The surface this nanobody covered ran along a strand near the target's C-terminus and spread onto the neighbouring helices and loops, mixing charged side chains with aromatic and aliphatic ones. The target was an antibiotic biosynthesis monooxygenase from Rubinisphaera, or possibly one domain of it.

Target sequence: MFVINVILQVNNADDVSEVRDNLRRAGQLSRTEPGCHLFEVCQDQNNPQTFLLCERWESKQAWEVHREAEAFTTIYQPLVLPKVERTPYFCDLIE

Starting nanobody: EVQLVESGGGLVQAGGSLRLSCAASGSITNSLYMRWYRQAPGKQRELVASIASDGTIKYVDSVKGRFTISRDNAENTLYLQMNSLKPEDTAVYYCWDQPFDLSLPPYWGQGTQVTVSS

In silico complex, binder last:
Amino acid sequence: MFVINVILQVNNADDVSEVRDNLRRAGQLSRTEPGCHLFEVCQDQNNPQTFLLCERWESKQAWEVHREAEAFTTIYQPLVLPKVERTPYFCDLIE
Amino acid sequence: EVQLVESGGGLVQAGGSLRLSCAASGSITNSLYMRWYRQAPGKQRELVASIASDGTIKYVDSVKGRFTISRDNAENTLYLQMNSLKPEDTAVYYCWDQPFDLSLPPYWGQGTQVTVSS
Repeated sequence: MFVINVILQVNNADDVSEVRDNLRRAGQLSRTEPGCHLFEVCQDQNNPQTFLLCERWESKQAWEVHREAEAFTTIYQPLVLPKVERTPYFCDLIE
Repeated sequence: EVQLVESGGGLVQAGGSLRLSCAASGSITNSLYMRWYRQAPGKQRELVASIASDGTIKYVDSVKGRFTISRDNAENTLYLQMNSLKPEDTAVYYCWDQPFDLSLPPYWGQGTQVTVSS
């Protein structure tokens, strides 16, 4: 199990709706990818500019393939990453 | 780990200019984005300018036409030319680097103070 959690801080409040919509689309596509066990997109209730991506992949290799797939290459990288600070956490699953 | 060191801040009168530099310890050709953020006292940190690896540049509206971001790959340095400075530009300015390798975290500089007096 390869576990990654990502905090995204949207740079400009005016981009929040666009980023949220694009993260929804990217999440929907990512969940259909081979080896995706979990892909959840969450928005902080207190700070709408803060999003969390909760990801579980069958293996590191599955996650590397994801970075070349439609969700990542056509949505996340071109439409989300330009508008956010990204902080990844590669995790050991305790529970 | 890449270290980022900002310089060029200082005290300047309104209408004046400053050029900020951010020296990187590693090659900035490995950067997907390099950016300047700023934080004024009592405010949240905000994006000022961003330059992507493909040369695409973006600015926050409040600095468009006055600030210019650029990079020199040979010197591993990011610049921010700030013209027509206003008191509201007073802040600590931070350099930020997101590598192409998304398994690496972004890197932050320690910041340089810019103070614009009336």

All structures and binding outcomes here were computed, and none was measured. Numbering is sequential along each chain and follows no antibody scheme.

In the starting model, CDR1 placed Tyr33 against the target's Leu81 and Pro82, while Arg35 hydrogen-bonded to the target backbone at Leu81, Pro82 and Val84. Framework residues Tyr37 and Leu47 met the target's Asn11, and Arg45, Trp108 and CDR3's Trp96 gathered around its Glu85. Further along CDR3, Leu102, Ser103 and Pro106 reached the target's Trp63, Phe72 and Arg86. Each trial edited the best design so far, called the template.

Trial 1 made Gln98Leu and Ser103Glu in CDR3, and predicted affinity improved. Ser103 had simply rested on the target's Trp63. Glutamate kept that contact, reached Phe90 and formed a salt bridge with Lys60, though it also approached the like-charged Glu64. Gln98 had grazed the target's Arg86, and leucine made no lasting contact. The salt bridge was a plausible source of the gain, but the edits were not separated. Both entered the template.

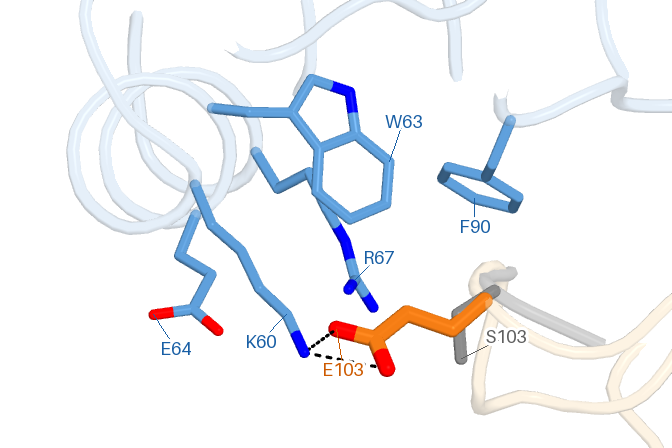
Ser103Glu beside the target's Lys60, Trp63, Glu64, Arg67 and Phe90, with the old side chain gray, the new one orange and target residues blue. Dashes in these pictures mark polar contacts in a single prediction; the text goes by what most predictions agree on, which may be fewer bonds.

Carrying Pro105Arg in CDR3, the binder of trial 2 was predicted to attach less firmly. Proline had only brushed the target's Pro88, whereas arginine lay against Pro88 and Phe90. The loop's other contacts shifted: Leu102 left the target's Phe72 and Arg86 for a backbone hydrogen bond to Arg67, Glu103 took up a backbone bond to Arg86, and Leu104 met Arg67. Removing proline's constraint may have rearranged this version of the loop unfavorably. The edit was dropped.

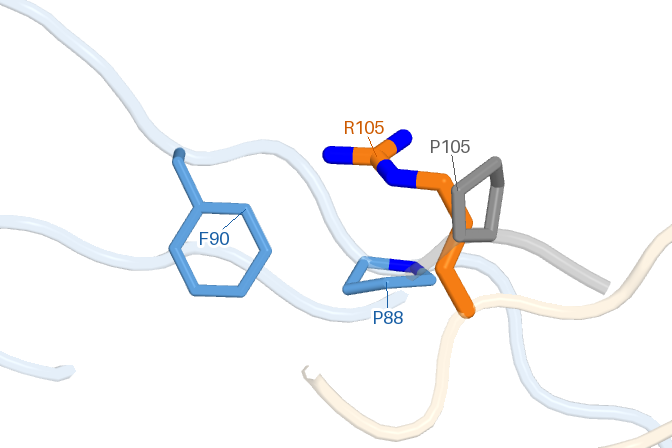
Pro105Arg with the target's Pro88 and Phe90.

In trial 3, Lys58Glu in CDR2 made the binder stick more tightly in the prediction. Neither side chain held a steady contact with the target, so the contacts did not explain the gain, although reversing a charge can act at longer range. Glu58 joined the template.

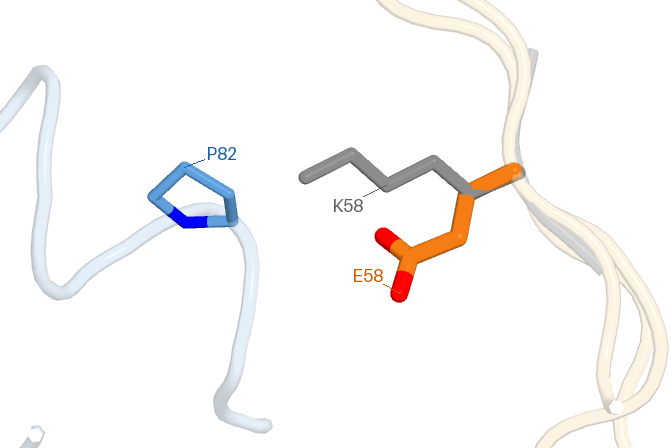
Lys58Glu with the target's Pro82.

Trial 4 tested Arg35Pro in CDR1, and the computed verdict was a greatly impaired binder. It could no longer be placed reliably on the target. Arginine's guanidinium group suits the carbonyl oxygens exposed where a helix ends, as around the target's Leu81 to Val84. Proline has no such donors and may also have distorted the nanobody's own strand. Arg35 stayed.

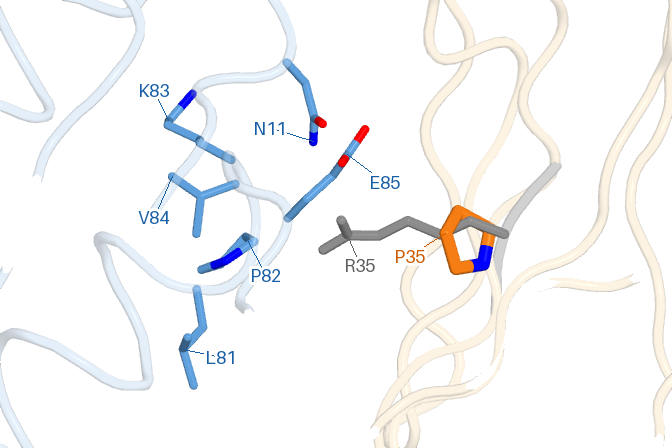
Arg35Pro laid onto the earlier design's pose, with the target's Asn11 and Leu81 through Glu85.

With Tyr33Met in CDR1 and Glu58Ser in CDR2, trial 5 saw predicted affinity fall sharply. The model settled on no dependable arrangement. A flexible methionine may have been a poor substitute for the flat ring against the target's Leu81 and Pro82, but the favorable Glu58 had gone too, so the cause was uncertain. Neither edit was kept.

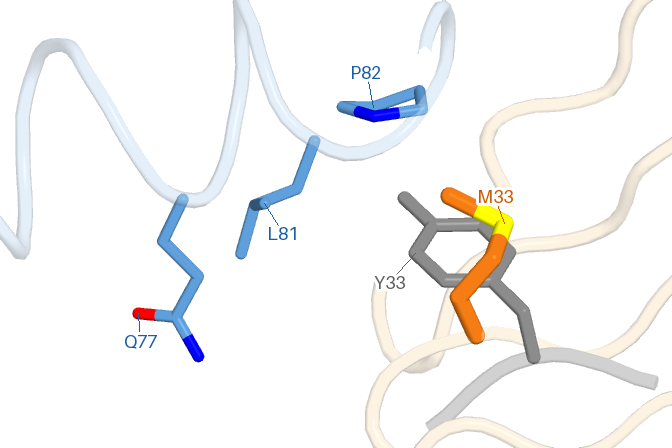
Tyr33Met with the target's Gln77, Leu81 and Pro82.

Trial 6 combined Ser53Gly and Glu58Ile in CDR2 with Glu103Asp, and the binder was expected to attach far less firmly. The CDR2 positions had no stable target contacts before or after. The shorter aspartate retained the target's Lys60 and Trp63, added a salt bridge to Arg67 and remained near Glu64, but lost Phe90. An extra salt bridge evidently did not guarantee a gain, and the loss could have arisen in either loop. The template stood.

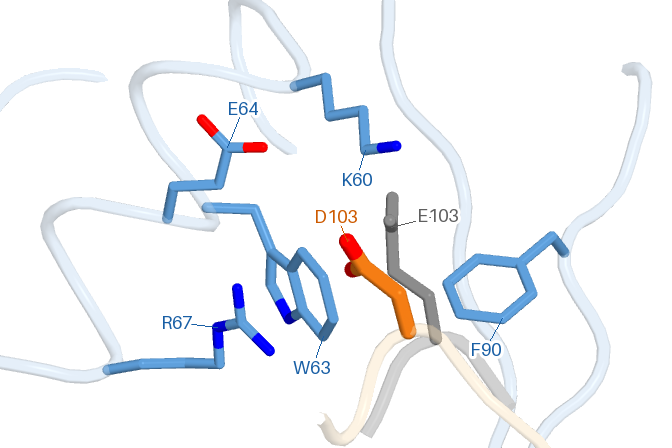
Glu103Asp with the target's Lys60, Trp63, Glu64, Arg67 and Phe90.

Tyr33Trp and Glu103Arg, in trial 7, made the modelled binder stick much less tightly. Its position on the target became uncertain. Tryptophan put a bulkier ring where tyrosine had met the target's Leu81 and Pro82, and arginine put a positive charge where glutamate had paired with Lys60. Either could have hurt, and both were discarded.

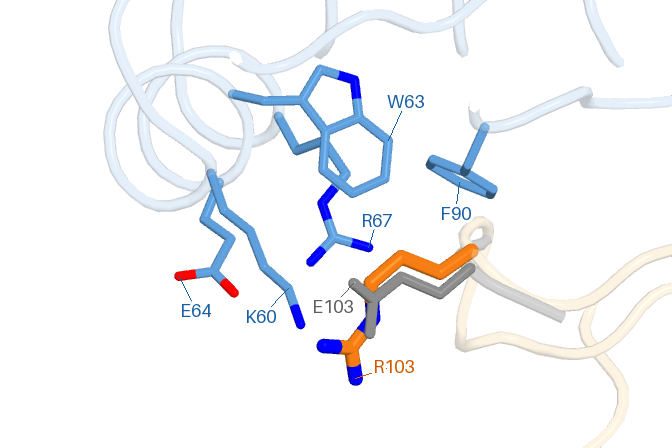
Glu103Arg laid onto the earlier design's pose, with the target's Lys60, Trp63, Glu64, Arg67 and Phe90.

For Trp96Asp in CDR3, trial 8, the prediction was a severely impaired binder. Tryptophan had lain against the target's Glu85, and with aspartate no credible complex emerged. The edit probably removed a broad packing surface while setting one carboxylate beside another. Trp96 was retained.

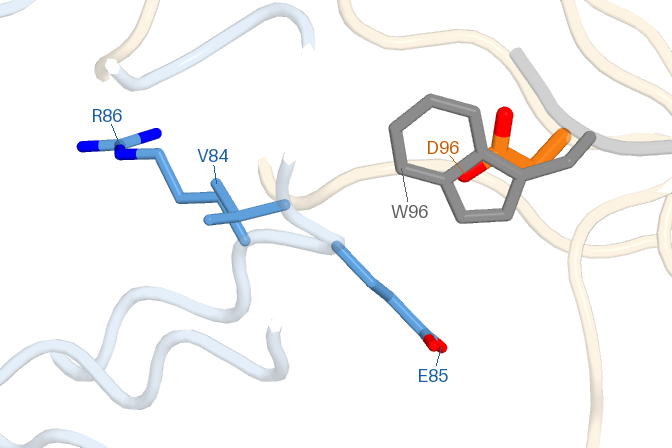
Trp96Asp with the target's Val84, Glu85 and Arg86.

Trial 9 brought together Arg35Phe, Leu102Ile and Pro105Val, and computed affinity was badly compromised. The variant had no well-defined placement. Phenylalanine could not supply Arg35's hydrogen bonds, isoleucine changed the shape that had fitted the target's Phe72 and Arg86, and valine replaced the proline near its Pro88. Losing Arg35 might have been enough, but all the edits were rejected together.

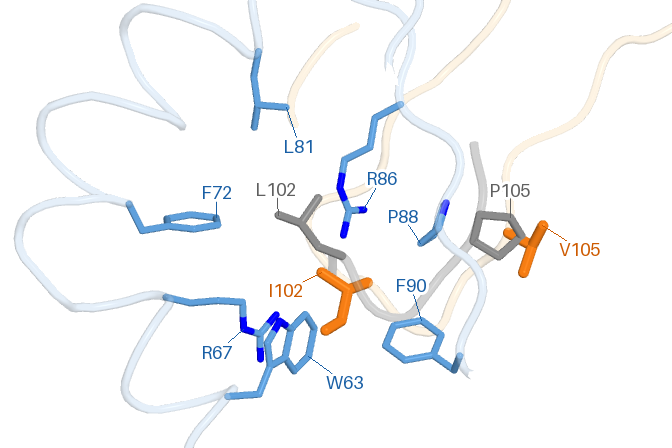
Leu102Ile and Pro105Val laid onto the earlier design's pose, with the target's Trp63, Arg67, Phe72, Leu81, Arg86, Pro88 and Phe90.

Carrying Arg35Tyr and the CDR3 edit Asp101Tyr, the binder of trial 10 was predicted to hold far less firmly. Its docking was unresolved. Asp101 had made only glancing contact with the target's Arg67, so suspicion fell mainly on position 35, where a lone hydroxyl was unlikely to reproduce arginine's spread of bonds to the target backbone. The template was unchanged.

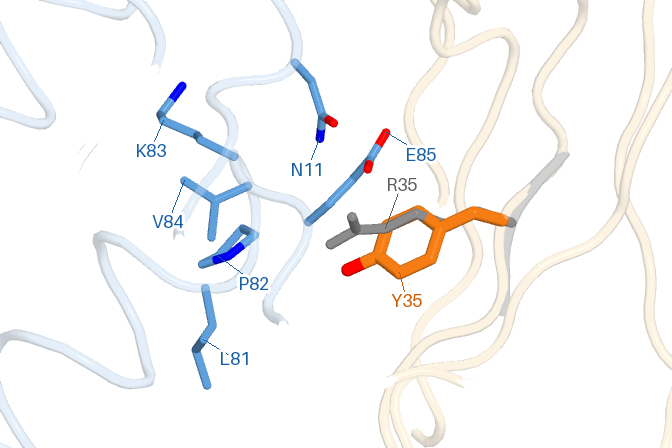
Arg35Tyr laid onto the earlier design's pose, with the target's Asn11 and Leu81 through Glu85.

In trial 11, Leu102Glu alone left the binder sticking much less tightly in the model. Glutamate preserved the contact with the target's Phe72 and the backbone bond to Arg86. It gave up leucine's packing on Arg86 while gaining packing and a salt bridge with Arg67. Stripping water from a carboxylate beside an aromatic ring may have cost more than the ion pair returned. Leucine stayed.

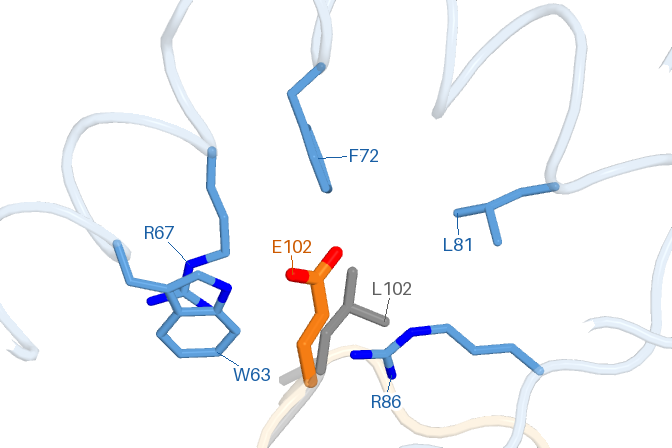
Leu102Glu with the target's Trp63, Arg67, Phe72, Leu81 and Arg86.

Trial 12 paired Arg35Thr with Trp96Tyr and was computed to give a much poorer binder. No trustworthy complex was found. Threonine was probably too short to reach the target backbone as arginine had, and tyrosine offered the target's Glu85 a smaller ring than tryptophan. Their effects could not be separated, and neither was adopted.

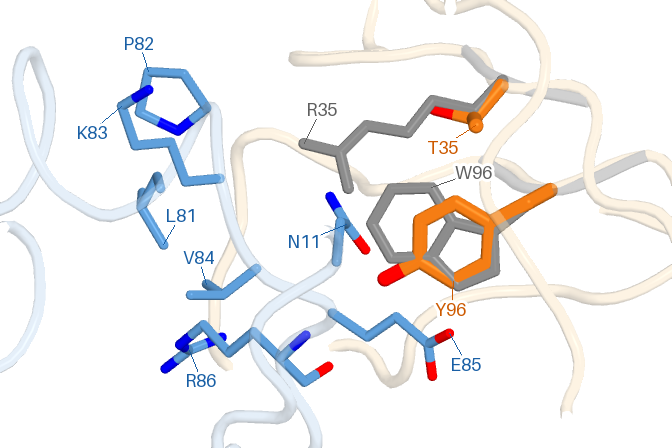
Arg35Thr and Trp96Tyr laid onto the earlier design's pose, with the target's Asn11 and Leu81 through Arg86.

Under Arg35Asn, Glu58Ile and Glu103Ser, in trial 13, predicted affinity dropped steeply. The binder's orientation was left undetermined. Serine gave up the salt bridge to the target's Lys60, yet the starting design had docked with Ser103 and without Glu58. That pointed toward Asn35, which can donate hydrogen bonds but lacks arginine's reach and charge. The template was kept.

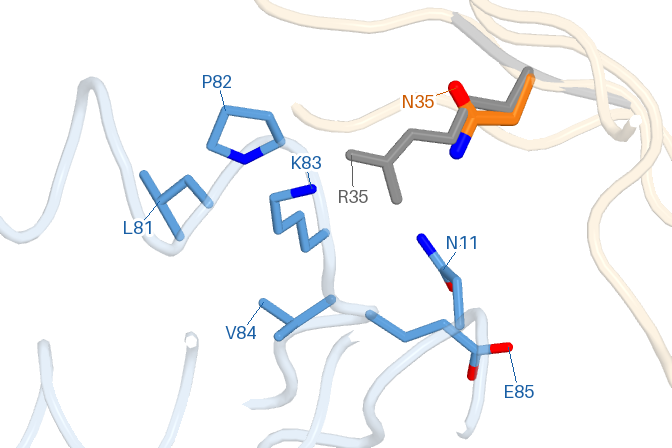
Arg35Asn laid onto the earlier design's pose, with the target's Asn11 and Leu81 through Glu85.

With Arg35Trp and Glu103Tyr, the binder of trial 14 was expected to attach far more weakly. It found no convincing seat on the target. Aromatic rings had replaced both the donor to the backbone around the target's Pro82 and the charged partner of its Lys60, presumably removing polar anchors at separate parts of the site. Both edits were set aside.

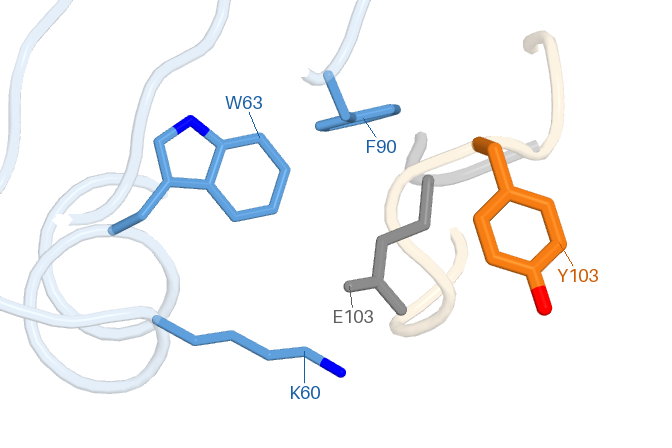
Glu103Tyr with the target's Lys60, Trp63 and Phe90.

Tyr33Val, the sole edit of trial 15, made predicted binding much looser. The model could not position this variant with confidence. Valine is hydrophobic, but it was probably too short to cover the target's Leu81 and Pro82 as the ring had. Tyr33 remained.

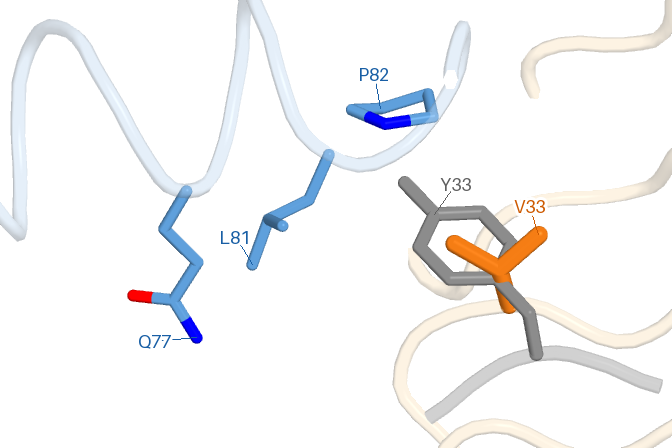
Tyr33Val with the target's Gln77, Leu81 and Pro82.

Trial 16 introduced Tyr33Phe, Trp96Ile and Glu103Tyr, and the computed verdict was an impaired binder. Phenylalanine still lay on the target's Leu81 and Pro82, suggesting that this contact did not need the hydroxyl. Isoleucine lost touch with the target's Glu85. Tyr103 rested against its Phe2, Lys60, Trp63 and Phe90 but formed no salt bridge. The lost interactions may have outweighed the added packing, and the template stood. Since Tyr103 could dock here, Trp35 became the likelier cause of trial 14's result.

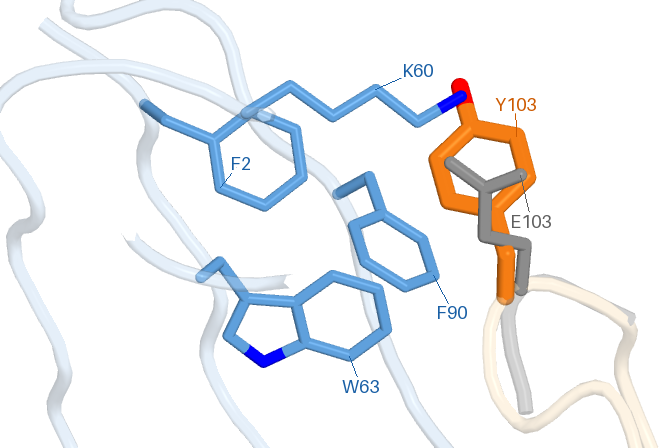
Glu103Tyr with the target's Phe2, Lys60, Trp63 and Phe90.

Trial 17 made Pro99Ala, Pro105Arg and Pro106Ser in CDR3, and predicted affinity rose. Position 99 had no steady contact either way. Arg105 lay on the target's Phe90, and Ser106 exchanged proline's packing on Arg86 for a hydrogen bond to that residue's backbone. Elsewhere, the binder's Leu32 met the target's Gln77, Leu98 met Arg86, and Phe100 made a backbone bond to Arg67.

Leu102 let go of the target's Phe72 and Arg86, just as in trial 2, so that loss alone could not explain the earlier setback. Replacing the prolines together may have let the loop settle in a way that Pro105Arg alone had not. All three edits entered the template.

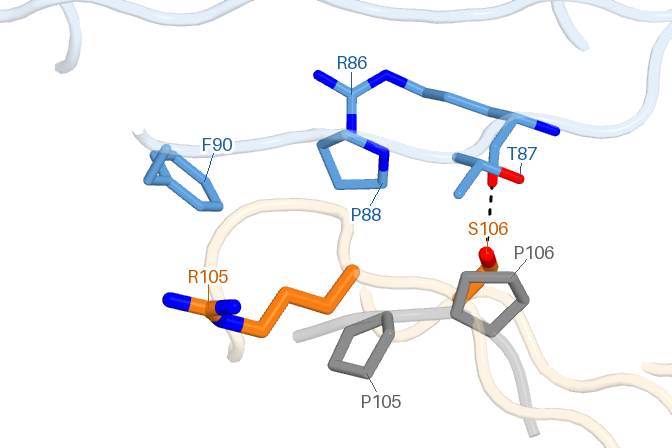
Pro106Ser and Pro105Arg with the target's Arg86, Thr87, Pro88 and Phe90.

Carrying Thr29Phe in CDR1 and Phe100Glu in CDR3, the binder of trial 18 was predicted to attach more firmly. Position 29 made no lasting target contact before or after. Glu100 kept the backbone bond to the target's Arg67, and the binder's Leu104 now leaned on that arginine. An acid near Arg67 may have helped, but no salt bridge appeared and neither edit was isolated. Both were carried forward.

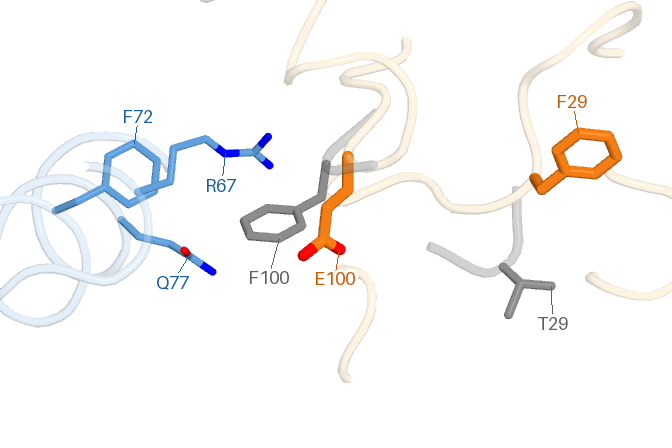
Phe100Glu and Thr29Phe with the target's Arg67, Phe72 and Gln77.

In trial 19, Tyr33Trp, Trp96Tyr and Ser106Arg made the binder stick far less tightly in the prediction. No reliable binding mode remained. The rings facing the target's Leu81, Pro82 and Glu85 had changed size, and a large positive side chain had replaced the serine bonded to its Arg86. Crowding or repulsion was plausible, but no single edit could be blamed, and none was kept.

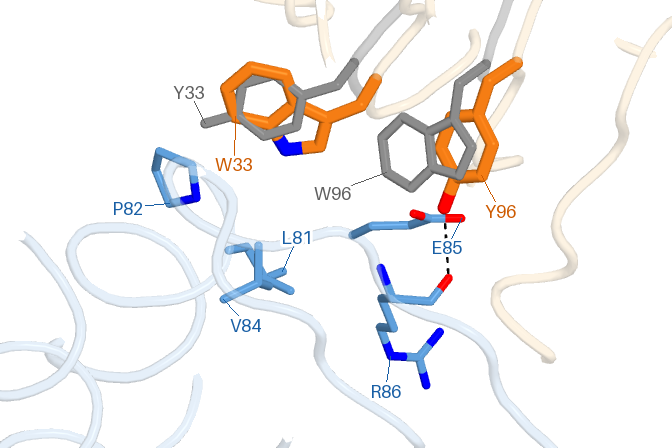
Tyr33Trp and Trp96Tyr with the target's Leu81, Pro82, Val84, Glu85 and Arg86.

The best design overall was that of trial 18, carrying Thr29Phe, Lys58Glu, Gln98Leu, Pro99Ala, Phe100Glu, Ser103Glu, Pro105Arg and Pro106Ser. It was predicted to bind far better than the start, through a confidently modelled interface. Its Leu104 filled Leu102's former role, packing against the target's Phe72 and Arg86 and making the backbone bond to Arg86.

Final nanobody: EVQLVESGGGLVQAGGSLRLSCAASGSIFNSLYMRWYRQAPGKQRELVASIASDGTIEYVDSVKGRFTISRDNAENTLYLQMNSLKPEDTAVYYCWDLAEDLELRSYWGQGTQVTVSS

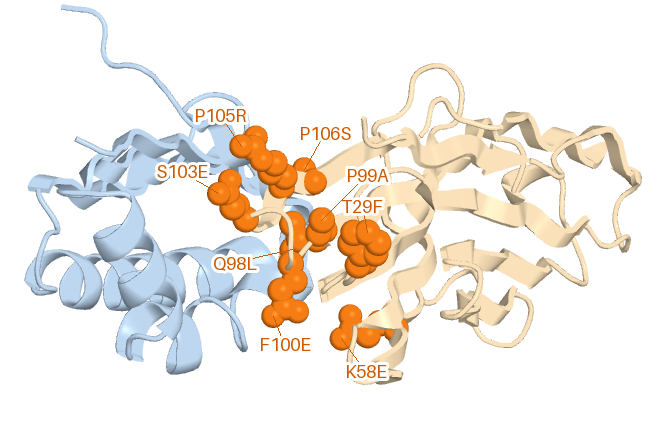
The whole final complex, with the target pale blue, the binder pale orange and side chains that differ from the start shown as orange spheres.

The predictions favored a binder with arginine at 35 to bond to the target backbone from Leu81 to Val84, a tyrosine-sized ring at 33 over Leu81 and Pro82, and tryptophan at 96 against Glu85. Every variant lacking Arg35 fared far worse, though most carried other edits too. The framework's Tyr37, Arg45, Leu47 and Trp108 contacted the target's Asn11 or Glu85 in both the starting and final models, but were never varied.

In CDR3, the favored designs had glutamate at 103 reaching the target's Lys60 across Trp63 and Phe90, and a leucine against Phe72 and Arg86. Arg105 and Ser106 were favored as a set with Ala99, and Glu100 together with Phe29, while Glu58 helped for reasons the contacts did not reveal. The predictions argued against shrinking the ring at 33, placing an acid at 96 or in the leucine's spot beside the target's Phe72, and assuming that one more salt bridge would improve a design.